Target, a muconolactone isomerase domain-containing protein from Bacteroidota: MARLSGKIRCNFAYTIKHKIMENQKNNIPDFTTPTTKILAIGRWTEKGLNPETRLPVMTKEVPATVRLYLTGAIEMWYVKPDLSGVVFIMNVADVDTAHQLLEKLPLGQAGMMEFDYTPLGPITPLRFLLSEEDAA

Starting antibody Fv, numbered sequentially along each chain: VH: QVQLQQSRAELARPGASVKMSCKASGYTDTYGNIQWVKQRPGQALEWIGYINPYFGATKNNQKFKDKATLTADKSSSTAYMQLSSLTSDDSAVYYCAREDDYDSYWGQGTTLTVSS VL: DIVLTQSPAILSVTPGDSVSLSCRASQSIYFFLHWYQQRSHESPRLLITYAPMLASGIPSRFSGNGSGTDFTLNINSVETEDFGMYFCQQDLLDPDTFGGGTKLEIK

Modelled complex:
Amino acid sequence: MARLSGKIRCNFAYTIKHKIMENQKNNIPDFTTPTTKILAIGRWTEKGLNPETRLPVMTKEVPATVRLYLTGAIEMWYVKPDLSGVVFIMNVADVDTAHQLLEKLPLGQAGMMEFDYTPLGPITPLRFLLSEEDAA
Amino acid sequence: QVQLQQSRAELARPGASVKMSCKASGYTDTYGNIQWVKQRPGQALEWIGYINPYFGATKNNQKFKDKATLTADKSSSTAYMQLSSLTSDDSAVYYCAREDDYDSYWGQGTTLTVSS
Amino acid sequence: DIVLTQSPAILSVTPGDSVSLSCRASQSIYFFLHWYQQRSHESPRLLITYAPMLASGIPSRFSGNGSGTDFTLNINSVETEDFGMYFCQQDLLDPDTFGGGTKLEIK
């Protein structure tokens, strides 16, 4: 067991790097991660920039988004402080599903918001902190 | 009271095109979508697509991408659907509909008959 | 596309009977399931929305339940105006899809 000292953070990073190099020599580790969430970053379209037309759609957007949240499909959601858009973390496994769900919301149906999607998954390199030698 | 009035029954020949209408009245909220639905006897109802007459946004069921064209006139609160390259499979009743929270409003339907 | 399968296709009953109509989805649609009534020569009429929610102006003898893939429409004490077609619809994912319908007819 490494000493519990102020160097634990440095030893931790060194250990991960060292394990990766060992696996590349004997067996190439699978660093791929399954998609388990989708990050969706929304931005206003030109149609969504007029507050007078946006507001009536927003009154319908909130209840519709709550319904989607209650399915568990939305894990977390935020607005950007500059009000330039919204951010969703979605519990879906592919971009097409995330896109379809968000496009069914009133802002999507009005053509007022577009999203950039980024698939996310578990941090698979953390597996190198798990030793099979300890399990034996 | 919200009402959707659809255009009269159409009789057409194969290969022709028809354009049917759906006029909305009684709304205080003009921002809702107009849905279009096909109903053939003995078959499941089919969603064709929607149009938002105020914002101009449309979405078509991929099955109807080359068959149905959705347009609208914001000033008259009228949605239109044009069906092209008609075949006997296009013979059906076509409905327009709008949903408001816990309500659904449907037009009376437009019957299209395509015969040779 | 999400397939909605309704059963039975035909249900013959006497006024006053209570009945249940089934709708099954080919994949989870959570609670995004709606029920419509269509009497002969009429437009569809919304009965139930978002699985259990009663639509405006619909009598309380109608009720819905279910989530995920299995849904039920219940009619307690069928009245003569209740005869007609009943169909379910999902709007979770495009394209919106409909069940094939259940005909409720007088025995």

All structures and binding outcomes here are computed predictions, and none comes from an assay.

## Variant 1

Does light-chain Phe31→Ser give the target a stronger partner than the template (the best design so far, here the starting one)?

Prediction: No, a weaker one. In CDR-L1, Phe31 rests against the target's Arg67, Leu70 and Thr71. The variant cannot be placed reliably, but serine is probably too small and polar to cover this helical patch.

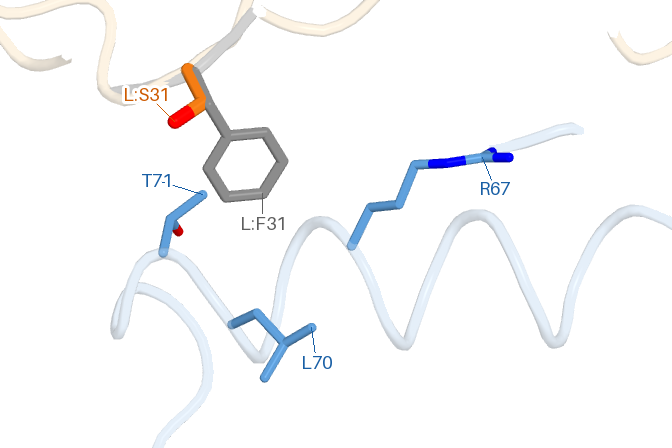
Light-chain Phe31→Ser, overlaid on the template's pose by Arg67, Leu70 and Thr71, with the old side chain gray, the new one orange and target residues blue. The close-ups each come from a single predicted structure, whose polar contacts are dashed; a bond that most other predictions lack is treated as absent in the text.

## Variant 2

Is complex formation favoured or disfavoured by light-chain Asp91→Leu?

Prediction: Strongly disfavoured. Asp91 in CDR-L3 hydrogen-bonds through its backbone to the target's Lys104, and with leucine no dependable arrangement emerges. Leucine has the same backbone, so that contact alone does not explain the loss. Aspartate may help shape the loop or complement the nearby positive charge.

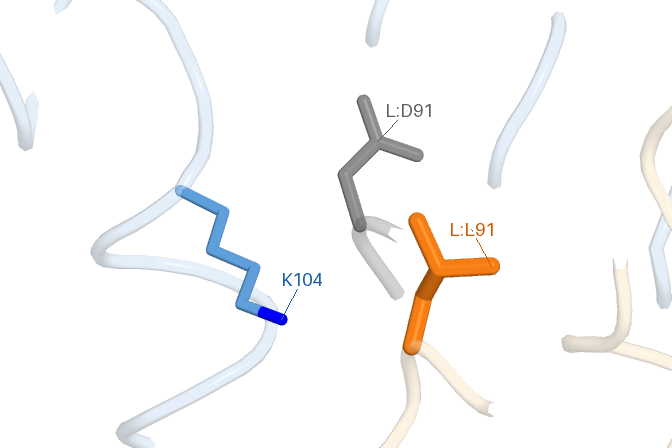
Light-chain Asp91→Leu beside the target's Lys104.

## Variant 3

Which better describes heavy-chain Phe55→Thr: a stronger binder than the template, or a weaker one?

Prediction: A weaker one. Phe55 in CDR-H2 lies against the target's Thr53, Val57, Ala110 and Met112. The variant's position is uncertain, but in this template the smaller threonine apparently cannot make up for the ring's broad nonpolar contact.

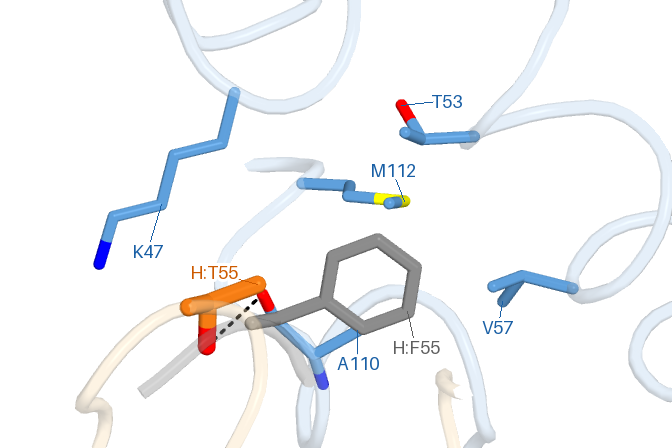
Heavy-chain Phe55→Thr with the target's Lys47, Thr53, Val57, Ala110 and Met112.

## Variant 4

Does heavy-chain Tyr50→Val make a stronger partner for the target?

Prediction: No, a weaker one. Tyr50 in CDR-H2 leans on the target's Gln109, whereas the valine variant has no trustworthy fit. A short, branched side chain probably cannot reach as far.

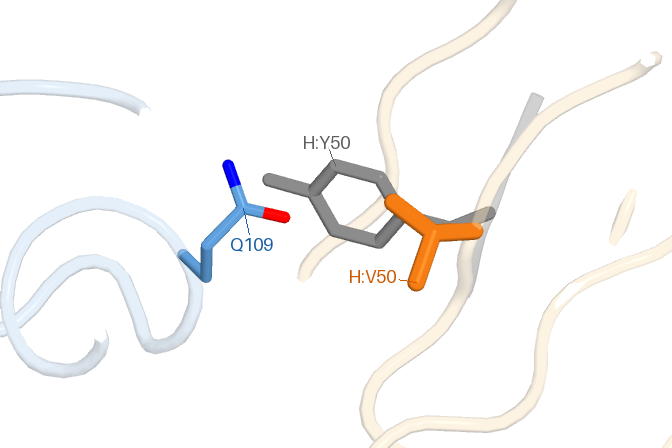
Heavy-chain Tyr50→Val near the target's Gln109.

## Variant 5

Does light-chain Tyr50→Phe favour or disfavour the complex?

Prediction: Neither; formation is essentially unaffected. Both rings at this CDR-L2 position lie against the target's Arg67. Aromatic faces pair well with arginine, and the hydroxyl seems dispensable in this template, which stays as it is.

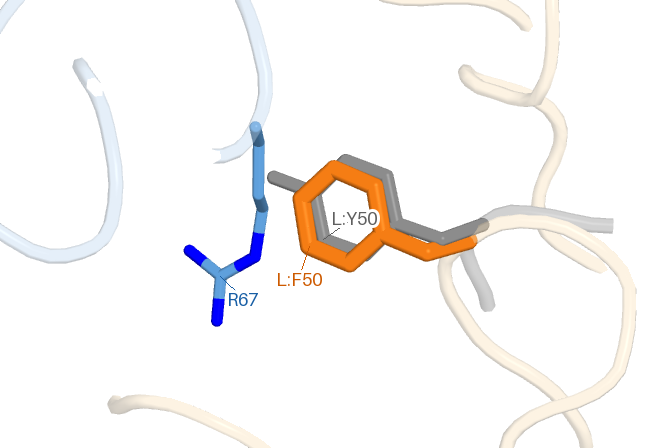
Light-chain Tyr50→Phe beside the target's Arg67.

## Variant 6

Is heavy-chain Asp29→Phe + heavy-chain Tyr31→Phe + light-chain Asp91→Ala a stronger binder than the template, or a weaker one?

Prediction: A much weaker one. In CDR-H1, Asp29 forms a salt bridge with the target's Lys60 and Tyr31 touches its Pro56, while light-chain Asp91 bonds to its Lys104. The variant cannot be positioned with confidence. Losing acidic groups near lysines is a plausible cause, consistent with variant 2, but no single change can be blamed.

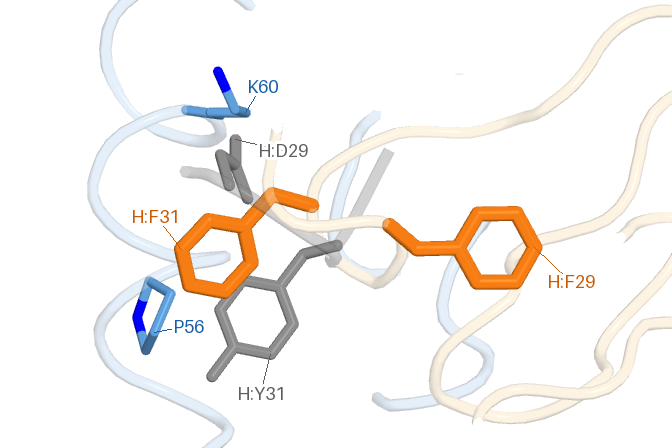
Heavy-chain Asp29→Phe + Tyr31→Phe, overlaid on the template's pose by the target's Pro56 and Lys60.

## Variant 7

Does the target gain a stronger partner from heavy-chain Tyr54→Phe?

Prediction: No, an equivalent one. Either ring in this CDR-H2 position meets the target's Thr53, suggesting that the hydroxyl adds little. Light-chain Leu93 loses touch with the target's Gln100 at no evident cost. The template keeps tyrosine.

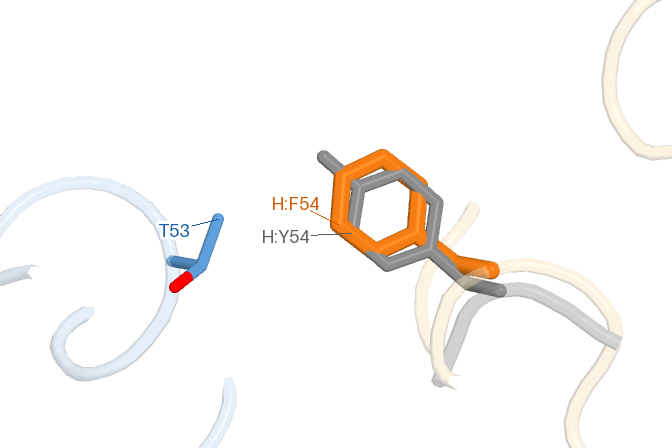
Heavy-chain Tyr54→Phe beside the target's Thr53.

## Variant 8

Is complex formation favoured or disfavoured by heavy-chain Phe55→Ser + light-chain Tyr30→Asn + light-chain Phe32→Ile?

Prediction: Strongly disfavoured. Heavy-chain Phe55 covers the patch around the target's Ala110. In CDR-L1, Tyr30 and Phe32 both meet the target's Thr71, and Phe32 also meets its Arg67. No reliable arrangement remains. Removing aromatic surface from both chains may be responsible, though the individual effects cannot be separated.

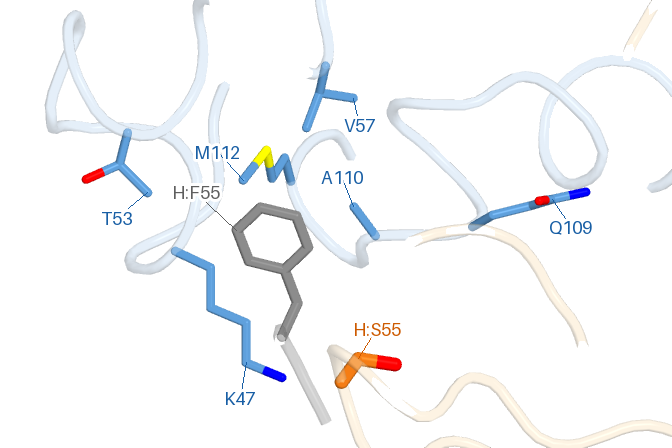
Heavy-chain Phe55→Ser with the target's Lys47, Thr53, Val57, Gln109, Ala110 and Met112.

## Variant 9

Which describes light-chain Phe32→Gln + Tyr50→Trp + Asp96→Trp: stronger binding than the template, or weaker?

Prediction: Much weaker. Phe32 and Tyr50 flank the target's Arg67, and Asp96 in CDR-L3 forms a salt bridge with its Lys104. The variant's placement is unresolved. A lost ring, added bulk or the missing charge could each contribute.

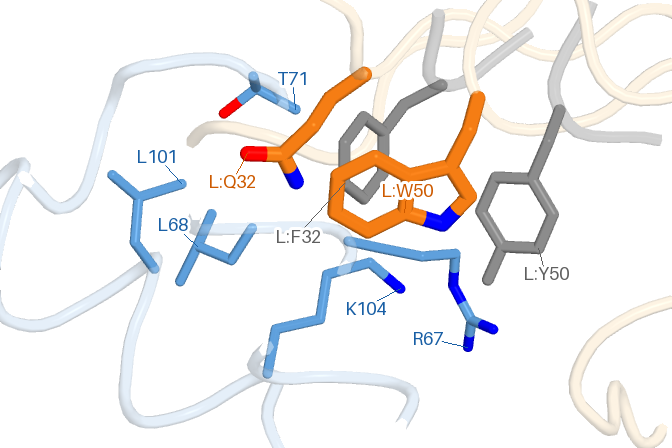
Light-chain Phe32→Gln + Tyr50→Trp with the target's Arg67, Leu68, Thr71, Leu101 and Lys104.

## Variant 10

Does light-chain Asp96→Trp alone give the target a stronger partner?

Prediction: No, a far weaker one. Tryptophan cannot keep the salt bridge to the target's Lys104 and may crowd the site, and no convincing fit appears. This change could by itself account for variant 9, so that result says little about its other changes.

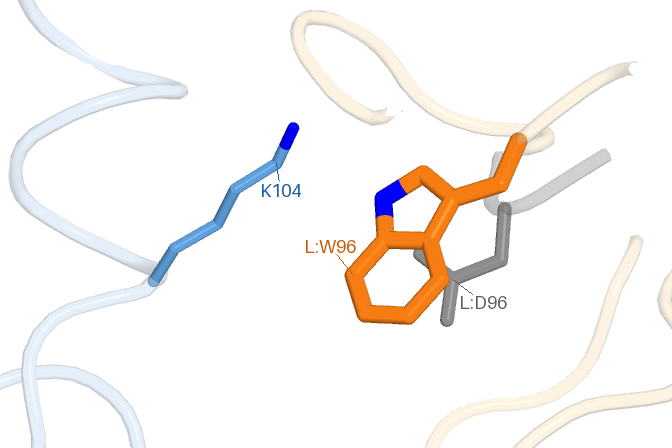
Light-chain Asp96→Trp near the target's Lys104.

## Variant 11

Does light-chain Asp94→Tyr favour or disfavour complex formation?

Prediction: It favours it. Asp94 in CDR-L3 touches the target's Lys104 and forms a salt bridge with it. Tyrosine gives up the bridge but lies along the target's Glu103 and Lys104 and hydrogen-bonds to its Gln109. Heavy-chain Lys59 also gains a salt bridge to Glu103, and heavy-chain Tyr31 reaches the target's Thr53.

With light-chain Asp96 still available to pair with Lys104, broader contact probably outweighs the lost charge. Removing an acid near Glu103 may also help. This variant becomes the template.

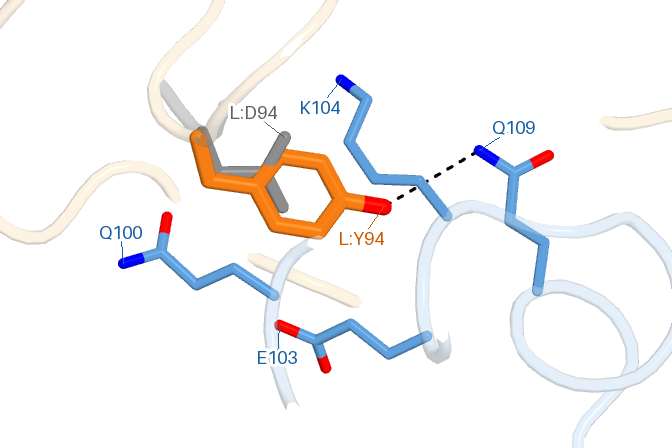
Light-chain Asp94→Tyr with the target's Gln100, Glu103, Lys104 and Gln109.

## Variant 12

On this template, does heavy-chain Phe55→Thr make a stronger binder or a weaker one?

Prediction: A stronger one. Threonine keeps the backbone hydrogen bond to the target's Lys47 that Phe55 makes in this template. It gives up Thr53, Val57 and Met112, but stays against Ala110 and hydrogen-bonds to that residue's backbone. Heavy-chain Asn52 now touches Ala110 too. Heavy-chain Tyr54 reaches Met112 and bonds to the backbone of Thr53, which heavy-chain Tyr31 leaves.

The same change is unfavourable in variant 3, where only light-chain position 94 differs. Tyr94 may steady the complex enough for CDR-H2 to settle around a smaller, hydrogen-bonding residue. Thr55 joins the template.

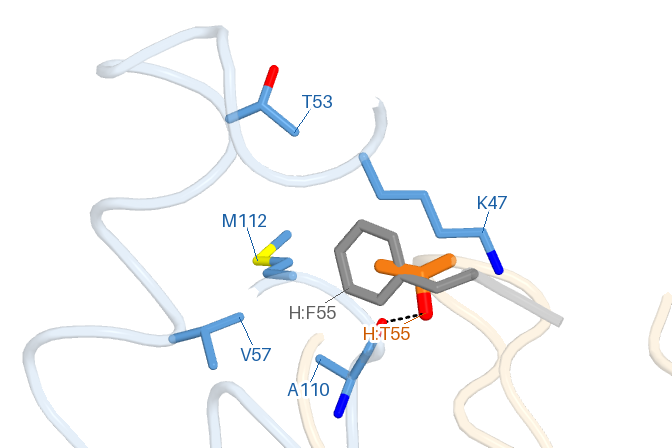
Heavy-chain Phe55→Thr among the target's Lys47, Thr53, Val57, Ala110 and Met112.

## Variant 13

Does light-chain Leu92→Phe offer the target a stronger partner?

Prediction: No, an equivalent one. Both hydrophobic side chains at this CDR-L3 position rest on the target's Leu101, and the larger ring finds no new partner. The template is unchanged.

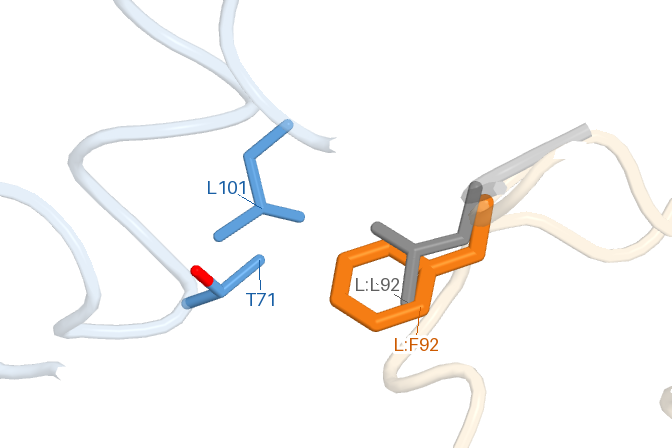
Light-chain Leu92→Phe with the target's Thr71 and Leu101.

## Variant 14

Is the complex favoured or disfavoured by heavy-chain Tyr50→Ala + Asn52→Glu + Thr55→Arg?

Prediction: Strongly disfavoured. In this template, Tyr50 touches the target's Gln109 and bonds to its backbone, while Asn52 and Thr55 sit against its Ala110. The variant has no dependable placement. Shortening Tyr50 echoes variant 4, and long charged side chains may fit poorly around Ala110, but neither effect is isolated.

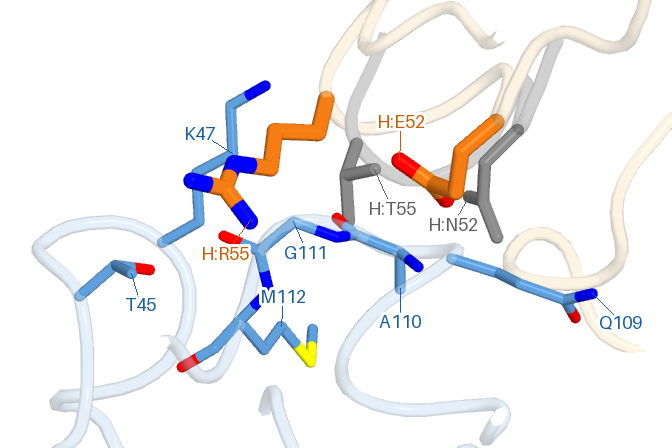
Heavy-chain Asn52→Glu + Thr55→Arg, overlaid on the template's pose by the target's Thr45, Lys47, Gln109, Ala110, Gly111 and Met112.

## Variant 15

Which better describes heavy-chain Asp101→Thr: a stronger binder than the template, or a weaker one?

Prediction: A far weaker one. Asp101 in CDR-H3 forms a salt bridge with the target's Arg67, which neutral threonine only grazes. Heavy-chain Tyr54 also loses its hold on the target's Met112 and Thr53 backbone. The charge pair appears to anchor the wider interface.

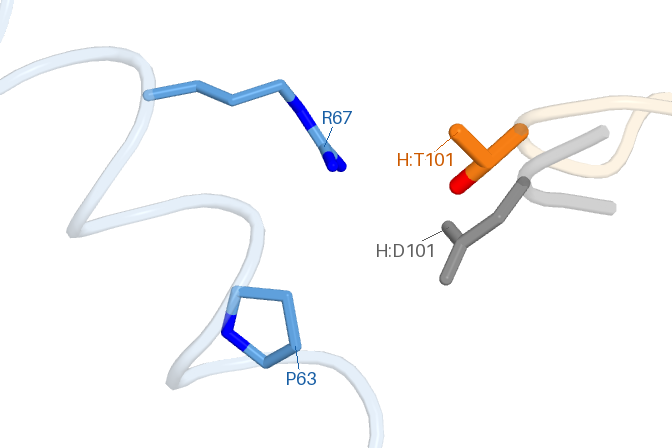
Heavy-chain Asp101→Thr with the target's Pro63 and Arg67.

## Variant 16

Does heavy-chain Gly32→Ser + light-chain Leu92→Phe + light-chain Tyr94→Phe give the target a stronger partner?

Prediction: Yes, a stronger one. Gly32 in CDR-H1 hardly reaches the target's Lys60, whereas serine hydrogen-bonds to it. Phe92 stays on the target's Leu101. Phe94 remains along Glu103 and Lys104, and rests against Gln109 instead of bonding to it. Elsewhere, heavy-chain Thr55 reaches the target's Met112, light-chain Tyr50 gains a hydrogen bond to Arg67, and light-chain Phe31 leaves Thr71.

Leu92→Phe is neutral alone, so the gain may come from the other changes or from the combination. All three are kept.

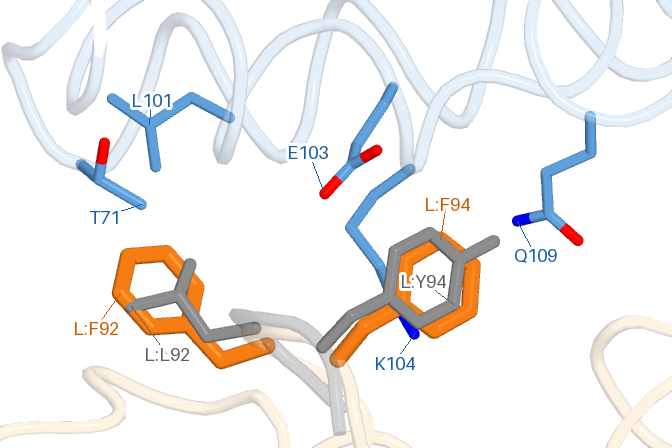
Light-chain Leu92→Phe + Tyr94→Phe with the target's Thr71, Leu101, Glu103, Lys104 and Gln109.

## What the predictions favour

The best design is variant 16, carrying heavy-chain Gly32→Ser + Phe55→Thr and light-chain Leu92→Phe + Asp94→Phe. Its interface is modelled with confidence, and it is predicted to bind far better than the starting design.

Final sequence: VH: QVQLQQSRAELARPGASVKMSCKASGYTDTYSNIQWVKQRPGQALEWIGYINPYTGATKNNQKFKDKATLTADKSSSTAYMQLSSLTSDDSAVYYCAREDDYDSYWGQGTTLTVSS VL: DIVLTQSPAILSVTPGDSVSLSCRASQSIYFFLHWYQQRSHESPRLLITYAPMLASGIPSRFSGNGSGTDFTLNINSVETEDFGMYFCQQDFLFPDTFGGGTKLEIK

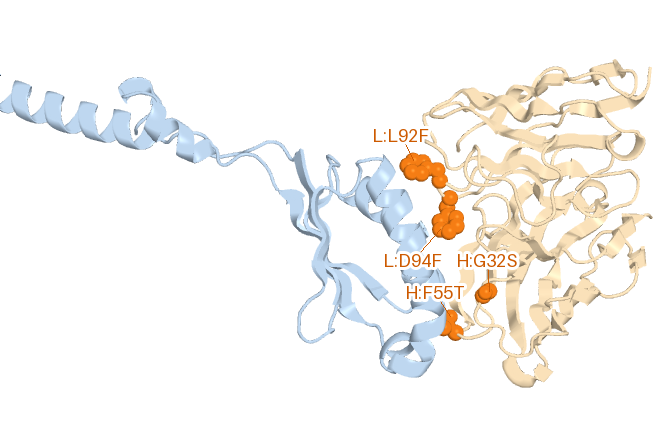
The final complex, with the target pale blue, the binder pale orange and side chains that differ from the start as orange spheres.

The predictions favour acidic partners for the target's basic residues, especially heavy-chain Asp101 for Arg67 and light-chain Asp96 for Lys104, with light-chain Asp91 retained. The target's Lys60 pairs with heavy-chain Asp100 and Ser32, and its Glu103 with heavy-chain Lys59.

Aromatic rings suit the helix bearing Arg67, Leu70 and Thr71, covered by light-chain positions 30 to 32 and 50. They also suit the surface around Glu103 and Gln109, where a ring at light-chain 94 does better than aspartate and heavy-chain Tyr50 better than valine. The target's Leu101 accepts either leucine or phenylalanine at light-chain 92. Near Ala110, a small hydrogen-bonding threonine is favoured at heavy-chain 55, though only in the template that already has a ring at light-chain 94.

The predictions argue against replacing light-chain Asp91, light-chain Asp96 or heavy-chain Asp101 with uncharged residues, and against shrinking light-chain Phe31 or heavy-chain Tyr50.